The starting design is a 113-residue nanobody that sits against the β-strands of a Methylobacterium protein of unassigned function, possibly one domain of it.

Target: MRLMILAVVALSASQAAADPCDIAAARIAAQVGGSVRTRIGPAIKMQHPEAANFSLDCKGAIISRVSGSKDDPGSVAGFAQLIARTSSLALGTTEDQAAGVMLSCVRAASRAAGTLKEAKASGLKVECFVKGDYVALEVTRP

Starting nanobody: QVQLQESGGGLVQAGGSLRLSCAASGNIRRILLMGWYRQAPGKEREFVAAISSSGTTFYADSVKGRFTISRDNAKNTVYLQMNSLKPEDTAVYYCASIFRGYWGQGTQVTVSS

Modelled complex:
Amino acid sequence: MRLMILAVVALSASQAAADPCDIAAARIAAQVGGSVRTRIGPAIKMQHPEAANFSLDCKGAIISRVSGSKDDPGSVAGFAQLIARTSSLALGTTEDQAAGVMLSCVRAASRAAGTLKEAKASGLKVECFVKGDYVALEVTRP
Amino acid sequence: QVQLQESGGGLVQAGGSLRLSCAASGNIRRILLMGWYRQAPGKEREFVAAISSSGTTFYADSVKGRFTISRDNAKNTVYLQMNSLKPEDTAVYYCASIFRGYWGQGTQVTVSS
């Protein structure tokens, strides 16, 4: 009886009324140790200790973009790992492939602070911006 | 889709001030990084300032301490307050969503000596 009630609540009209992108975003947030905060149009704003900004964009039922920034001084390794793992879960690559493309982009942007850089590989497009301690990434499928 | 429109440019004497505005057609809270670029005749477009969705600001070294970028989410507008203007600040100023490639058409700033 409790299992049937939980299954009904889990599958009921609130899940059917929310689009699959919201469901996927909530699942990904939990898997990476974050949470969903709110939605603004296609953008699902999220929260995570390793990121000052963290969001997913929906295109219909499908997550089409992973975005984030780290604004604070210190190592960017945790932030980079967060975005790489999120991109793997949302966009269908491996975590190592996403990390490789991201690091290629960030390395280029670090040499040209204040200039948007782009890297494409492994079925991903990464755009990145670095200035001072600020690092921002957007990851899409090309 | 975001459409961007700059305003507030004009002619000003050195040492003067101008405030540029960038009105956006979409909700700028979605946009991770908004910025201003400028292009002087015969030069490449260069970074001036940026503001993140969390309110963090960034400036080119040449404008630090003189220019202030800000945003008003309720008005969907980004501002560039330009003080202590110099003739070398003369350029067309462009508002941009730094990611996704949305650009305004530009507004002319001319600083006379």
């Amino acid at each position: 009886m409790r299992l049937m009630i939980l299954a009904v609540v889990a599958l009921s009209a609130s899940q059917a009324a929310a689009d699959p992108c919201d469901i996927a975003a909530a699942r990904i947030a939990a898997q990476v140790g974050g949470s969903v905060r709110t939605r603004i149009g296609p953008a699902i704003k999220m929260q995570h200790p390793e990121a000052a900004n963290f969001s997913l964009d929906c295109k219909g039922a499908i997550i089409s973009r992973v975005s984030g920034s780290k604004d604070d001084p210190g190592s960017v390794a945790g932030f980079a790992q967060l975005i790489a793992r999120t991109s793997s879960l949302a966009l269908g690559t491996t975590e190592d492939q996403a990390a490789g493309v991201m690091l290629s982009c960030v390395r280029a942007a670090s040499r040209a602070a204040g200039t948007l850089k782009e890297a494409k590989a492994s079925g991903l497009k990464v755009e990145c911006f670095v200035k001072g301690d600020y690092v921002a990434l957007e990851v899409t499928r090309p | 889709q975001v459409q961007l429109q700059e305003s507030g440019g004009g002619l000003v004497q050195a040492g003067g001030s101008l405030r540029l505005s960038c009105a956006a057609s979409g909700n700028i809270r979605r946009i991770l990084l908004m910025g201003w670029y400028r292009q002087a005749p015969g030069k490449e477009r260069e970074f001036v300032a940026a503001i993140s969705s969390s309110g963090t600001t960034f400036y080119a070294d040449s404008v630090k301490g003189r220019f202030t970028i800000s945003r008003d989410n309720a008005k969907n507008t980004v501002y560039l307050q330009m003080n202590s203007l110099k003739p070398e600040d003369t350029a067309v100023y462009y508002c941009a969503s730094i990611f996704r490639g949305y650009w305004g058409q530009g507004t002319q700033v001319t600083v006379s000596s």

Numbering runs sequentially along each chain, without an antibody scheme. CDR1 reaches target Ile40 and Phe129, while CDR2 hydrogen-bonds to target Asn53 and Asp71 and leans on Tyr134. In CDR3, Phe99 covers a largely hydrophobic patch around target Phe129 and Ala136, and Arg100 forms salt bridges with target Asp57 and Glu138. All structures and binding effects here come from computation, not experiment.

## Mutant 1: S53I/F99V

The S53I/F99V mutant is predicted to bind worse than the starting design. It cannot be placed reliably, so only the old contacts guide us. Isoleucine cannot make Ser53's hydrogen bond to target Asn53, and valine would cover less surface than Phe99; either could matter.

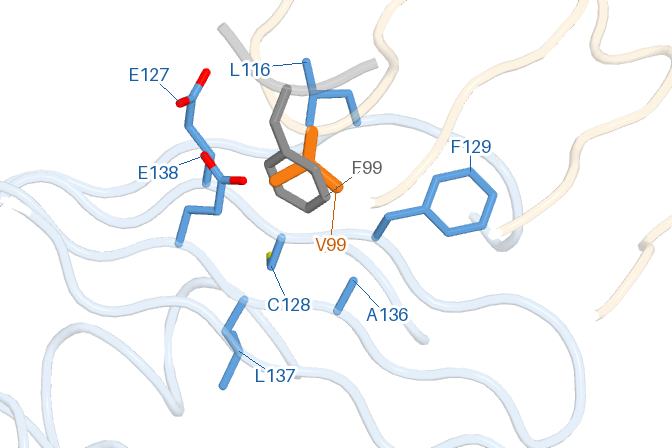
F99V near target Leu116, Phe129 and Ala136, with the old side chain gray, the new one orange and target residues blue. Dashes in these pictures mark polar contacts in a single prediction; the text follows the consensus of the predictions, so the two can differ.

## Mutant 2: F58L

Following F58L, predicted binding is far better, and this becomes the current lead. In CDR2, Phe58 meets only target Tyr134, whereas leucine also reaches Phe129 and Lys131. Binder Phe47 and Thr56 gain contacts with target Gly114 and Asp71, respectively, suggesting that the smaller side chain lets this face settle closer.

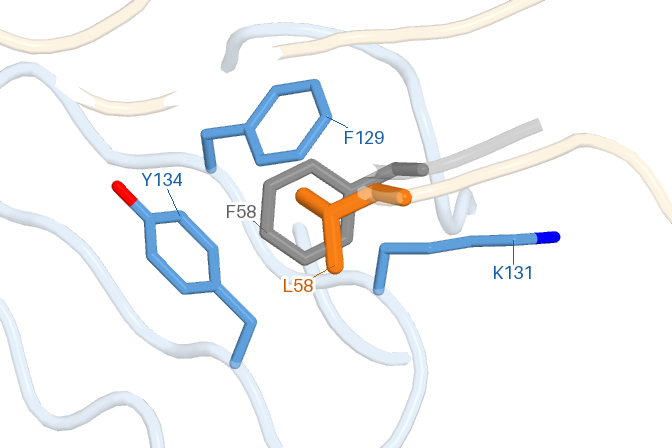
F58L beside target Phe129, Lys131 and Tyr134.

## Mutant 3: L33G/S53D/Y59E

Within the binder, L33G/S53D/Y59E sharply lowers predicted affinity relative to the current lead. No dependable pose emerges. Glycine removes the CDR1 side chain lying against target Phe129 and Tyr134, a plausible cost. However, Ser53, bonded to target Asn53, and Tyr59, grazing target Lys131, change too.

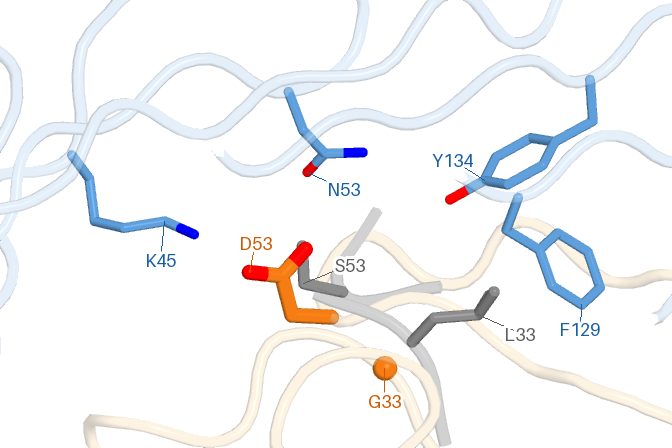
S53D and L33G laid onto the earlier pose, near target Lys45, Asn53, Phe129 and Tyr134.

## Mutant 4: L33K/F99Y/R100H

Here L33K/F99Y/R100H is expected to bind far worse than the current lead. Its placement is uncertain, but lysine would bring charge to a hydrophobic contact, tyrosine adds a hydroxyl to another, and histidine probably cannot keep the salt bridges to target Asp57 and Glu138.

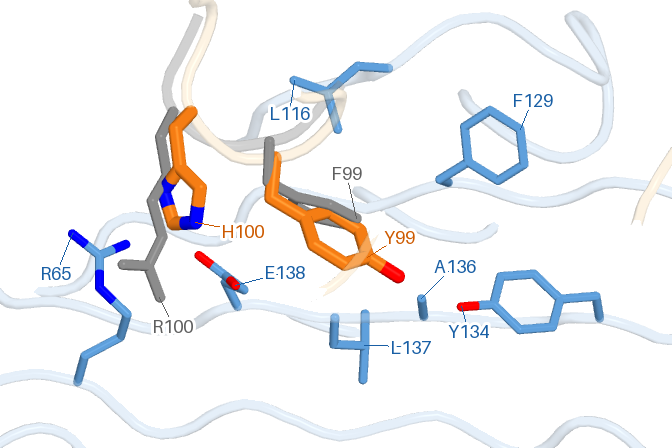
F99Y and R100H laid onto the earlier pose, near target Arg65, Phe129 and Glu138.

## Mutant 5: L32I/Y59L/R100P

After L32I/Y59L/R100P, modelled binding falls far below the current lead's. Ile32 still meets target Asn53, and binder position 59 stays peripheral. Proline, though, loses Arg100's salt bridges and finds no stable partner, making it the likeliest culprit. Binder Arg30 also leaves target Pro42, and Ser54 loses its bond to target Asn53.

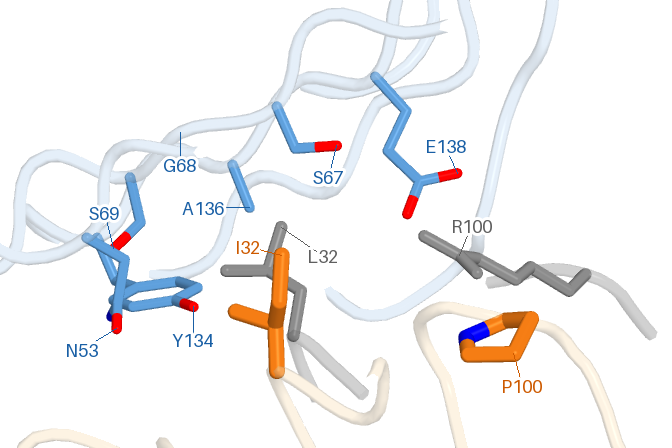
L32I and R100P with target Asn53, Gly68, Ala136 and Glu138.

## Mutant 6: I98V/F99L/R100E

In CDR3, I98V/F99L/R100E greatly reduces computed affinity. There is no trustworthy pose to inspect. Two side chains touching target Phe129 shrink, but I suspect the charge reversal more, since glutamate would face target Asp57 and Glu138.

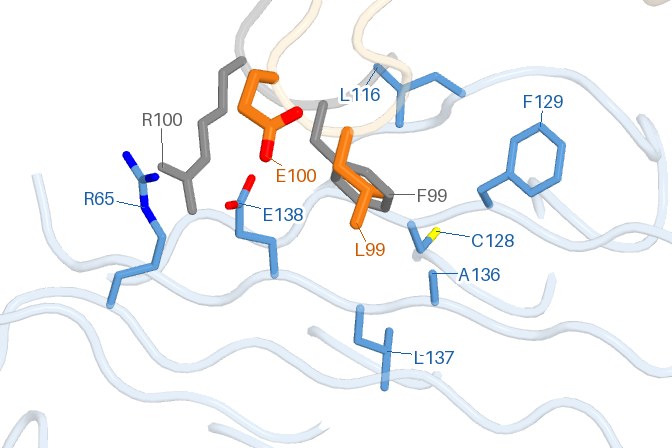
F99L and R100E with target Arg65, Phe129 and Glu138.

## Mutant 7: F99Y/R100Y

The F99Y/R100Y mutant is predicted to bind far worse than the current lead. Its binding geometry is unresolved. Tyr100 lacks the charge that pairs with the target's carboxylates, and Tyr99's hydroxyl may suit the hydrophobic patch poorly; we cannot separate the two.

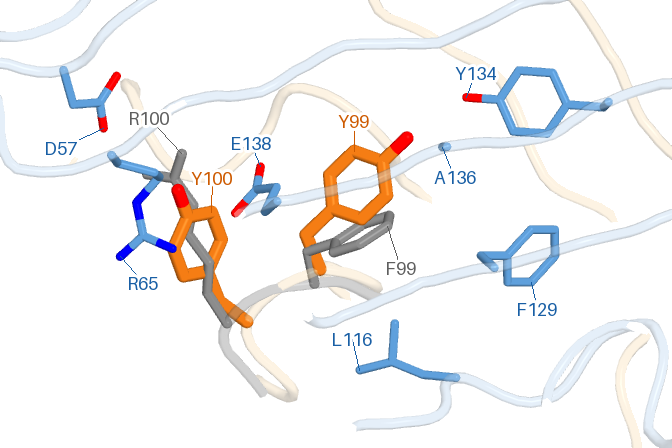
F99Y and R100Y laid onto the earlier pose, near target Asp57, Arg65, Phe129 and Glu138.

## Mutant 8: L32Y/L33I/L58F

With L32Y/L33I/L58F, binding is expected to be much weaker than in the current lead. No clear pose results. Restoring Phe58 undoes the earlier gain, while a bulky ring beside target Asn53 and a β-branched side chain against target Phe129 and Tyr134 may add strain.

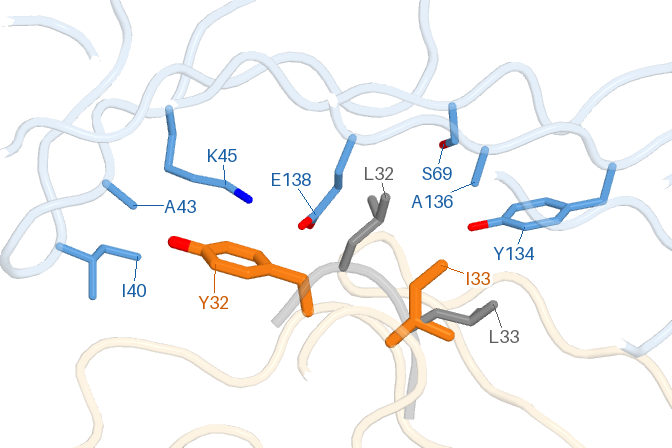
L32Y and L33I laid onto the earlier pose, near target Lys45, Ser69, Tyr134 and Ala136.

## Mutant 9: S52T

Within CDR2, S52T alone cuts predicted affinity sharply. Threonine rests against target Tyr134 as serine does, but binder Ser54 loses its hydrogen bond to target Asp71. The extra methyl may nudge the loop, although the contacts hardly explain so large a drop.

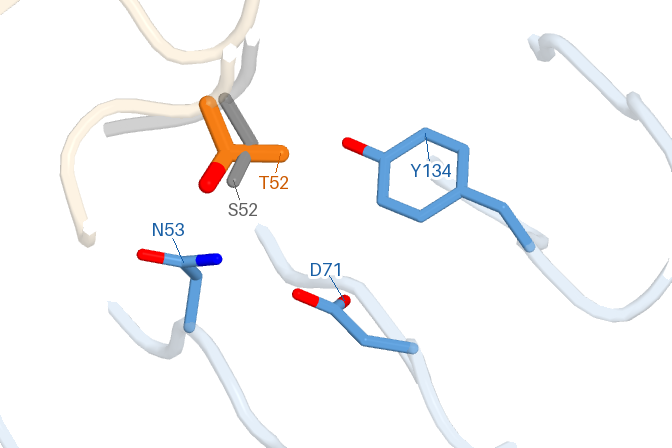
S52T among target Asn53, Asp71 and Tyr134.

## Mutant 10: S52D/F99L

The S52D/F99L pair is predicted to bind better, and joins Leu58 in the current lead. Asp52 keeps the contact with target Tyr134 and adds hydrogen bonds to it and to target Asn53. Leu99 holds the patch around target Phe129 and Ala136 but gives up Leu116 and Glu127.

Elsewhere, binder Thr56 gains target Tyr134, while Ser54 and Leu58 lose target Asp71 and Lys131, respectively. Neither substitution can claim the improvement alone.

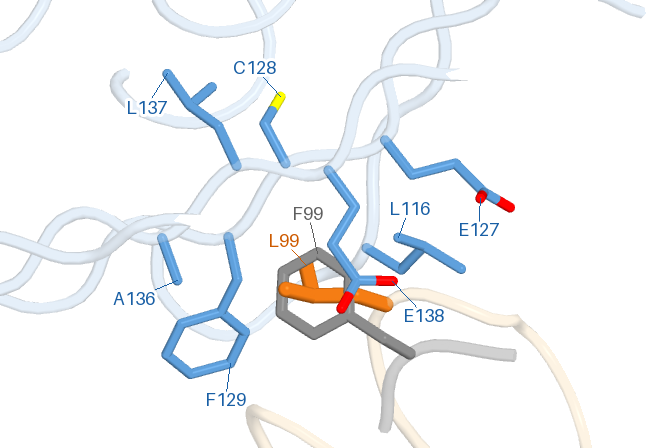
F99L against target Leu116, Glu127, Phe129 and Ala136.

## Mutant 11: R30T/L99E/R100L

Following R30T/L99E/R100L, computed binding is far worse than the current lead's. Thr30 keeps target Ala43 but loses Ile40 and Pro42. Glu99 abandons the hydrophobic patch and meets only target Glu138, a like charge. Leu100 still touches target Arg65 but forms no salt bridges, so CDR3 probably loses both kinds of anchorage.

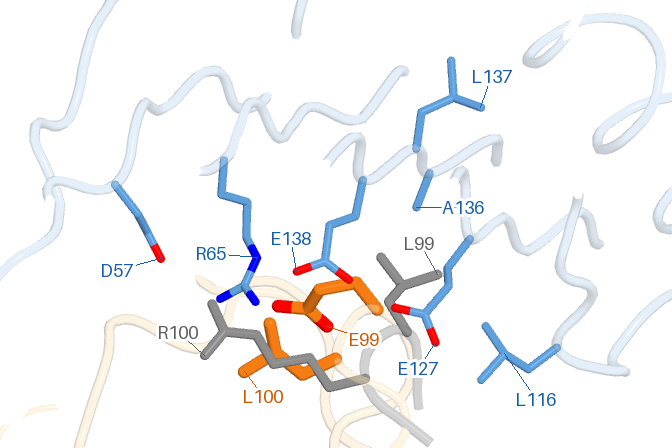
L99E and R100L with target Asp57, Arg65, Ala136 and Glu138.

## Mutant 12: L32Q

In CDR1, L32Q greatly decreases predicted affinity. Leucine lies against target Asn53 and Gly68; glutamine keeps Gly68 and hydrogen-bonds to target Glu138 and the backbone of Gly68, Ser69 and Leu137. That looks attractive, so the contacts alone do not explain the result. Perhaps the bonds fail to repay stripping water from the amide.

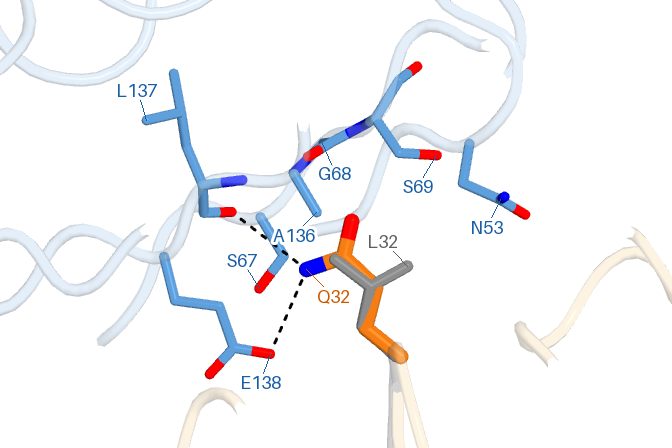
L32Q among target Asn53, Gly68, Ser69, Leu137 and Glu138.

## Mutant 13: R30G/L33V

The R30G/L33V mutant is expected to bind worse than the current lead. Gly30 only skims target Ile40 and Ala43, where arginine makes real contact. The shorter Val33 loses target Phe129 and scarcely reaches Tyr134. Thinner packing at either site could be responsible.

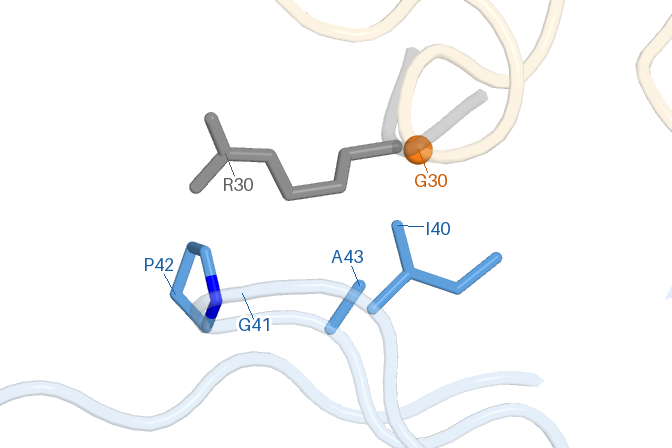
R30G beside target Ile40, Pro42 and Ala43.

## Mutant 14: R30S/S53D/S54N

After R30S/S53D/S54N, predicted binding improves, and all three substitutions pass into the current lead. Asp53 trades serine's hydrogen bond to target Asn53 for a salt bridge with target Lys45. Ser30 gives up arginine's packing and Asn54 loses serine's hydrogen bond, leaving both at the margin. The salt bridge plausibly drives the gain, though it is not tested alone.

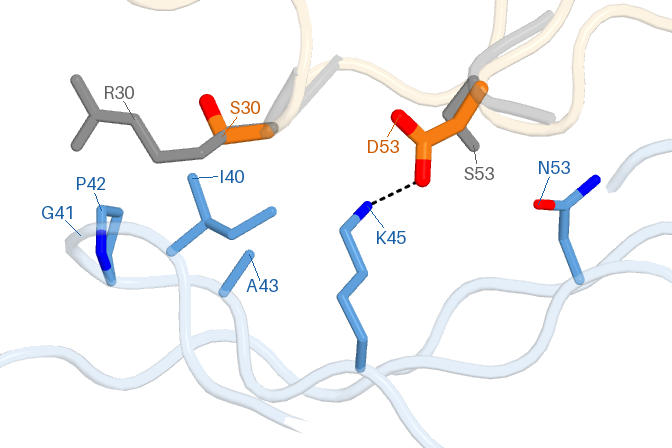
R30S and S53D with target Ile40, Ala43, Lys45 and Asn53.

## Mutant 15: D52S

Within the binder, D52S leaves predicted affinity about the same, and the current lead stands. Serine still touches target Tyr134 but loses aspartate's hydrogen bonds, while binder Asn54 gains one to target Asp71. Either that compensates, or the lost bonds add little here.

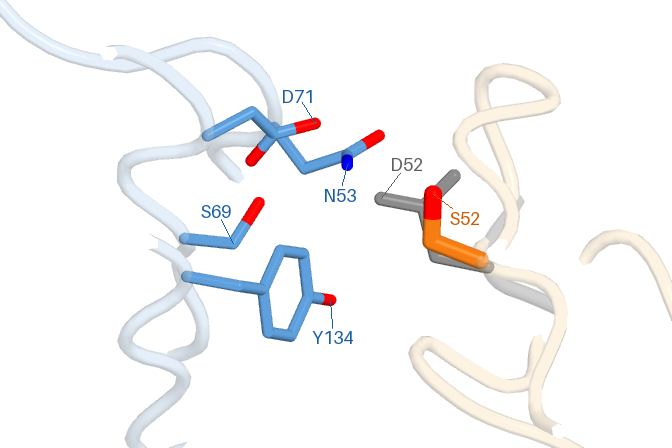
D52S near target Asn53, Asp71 and Tyr134.

## What the target wants

The best design is mutant 14, carrying R30S/S52D/S53D/S54N/F58L/F99L. It is predicted to bind far better than the start, with a confidently modelled interface.

Final nanobody: QVQLQESGGGLVQAGGSLRLSCAASGNIRSILLMGWYRQAPGKEREFVAAIDDNGTTLYADSVKGRFTISRDNAKNTVYLQMNSLKPEDTAVYYCASILRGYWGQGTQVTVSS

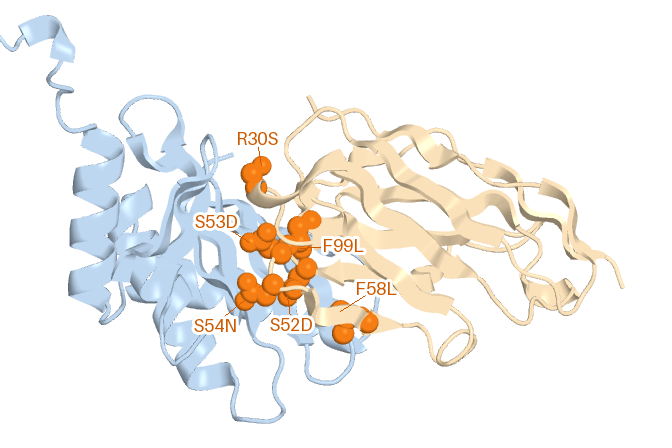
The final complex, with the target pale blue, the binder pale orange and side chains that differ from the start as orange spheres.

The predictions favor hydrophobic side chains around target Phe129, Tyr134 and Ala136, supplied by binder leucines 33, 58 and 99 with help from Phe47 and Ile98. The cleanest evidence is for leucine over phenylalanine at 58, and over glutamine at nearby 32.

Around this core they favor complementary charge: binder Arg100 facing target Asp57 and Glu138, and probably Asp53 facing target Lys45. Every mutant replacing Arg100 fares far worse, though each carries other substitutions. Binder position 52 accepts serine or aspartate, and position 30 need not be arginine.

They argue against threonine at binder position 52 and, less directly, against shortening Leu33 or putting charge at 33 or 99. Extra hydrogen bonds alone do not guarantee better predicted binding.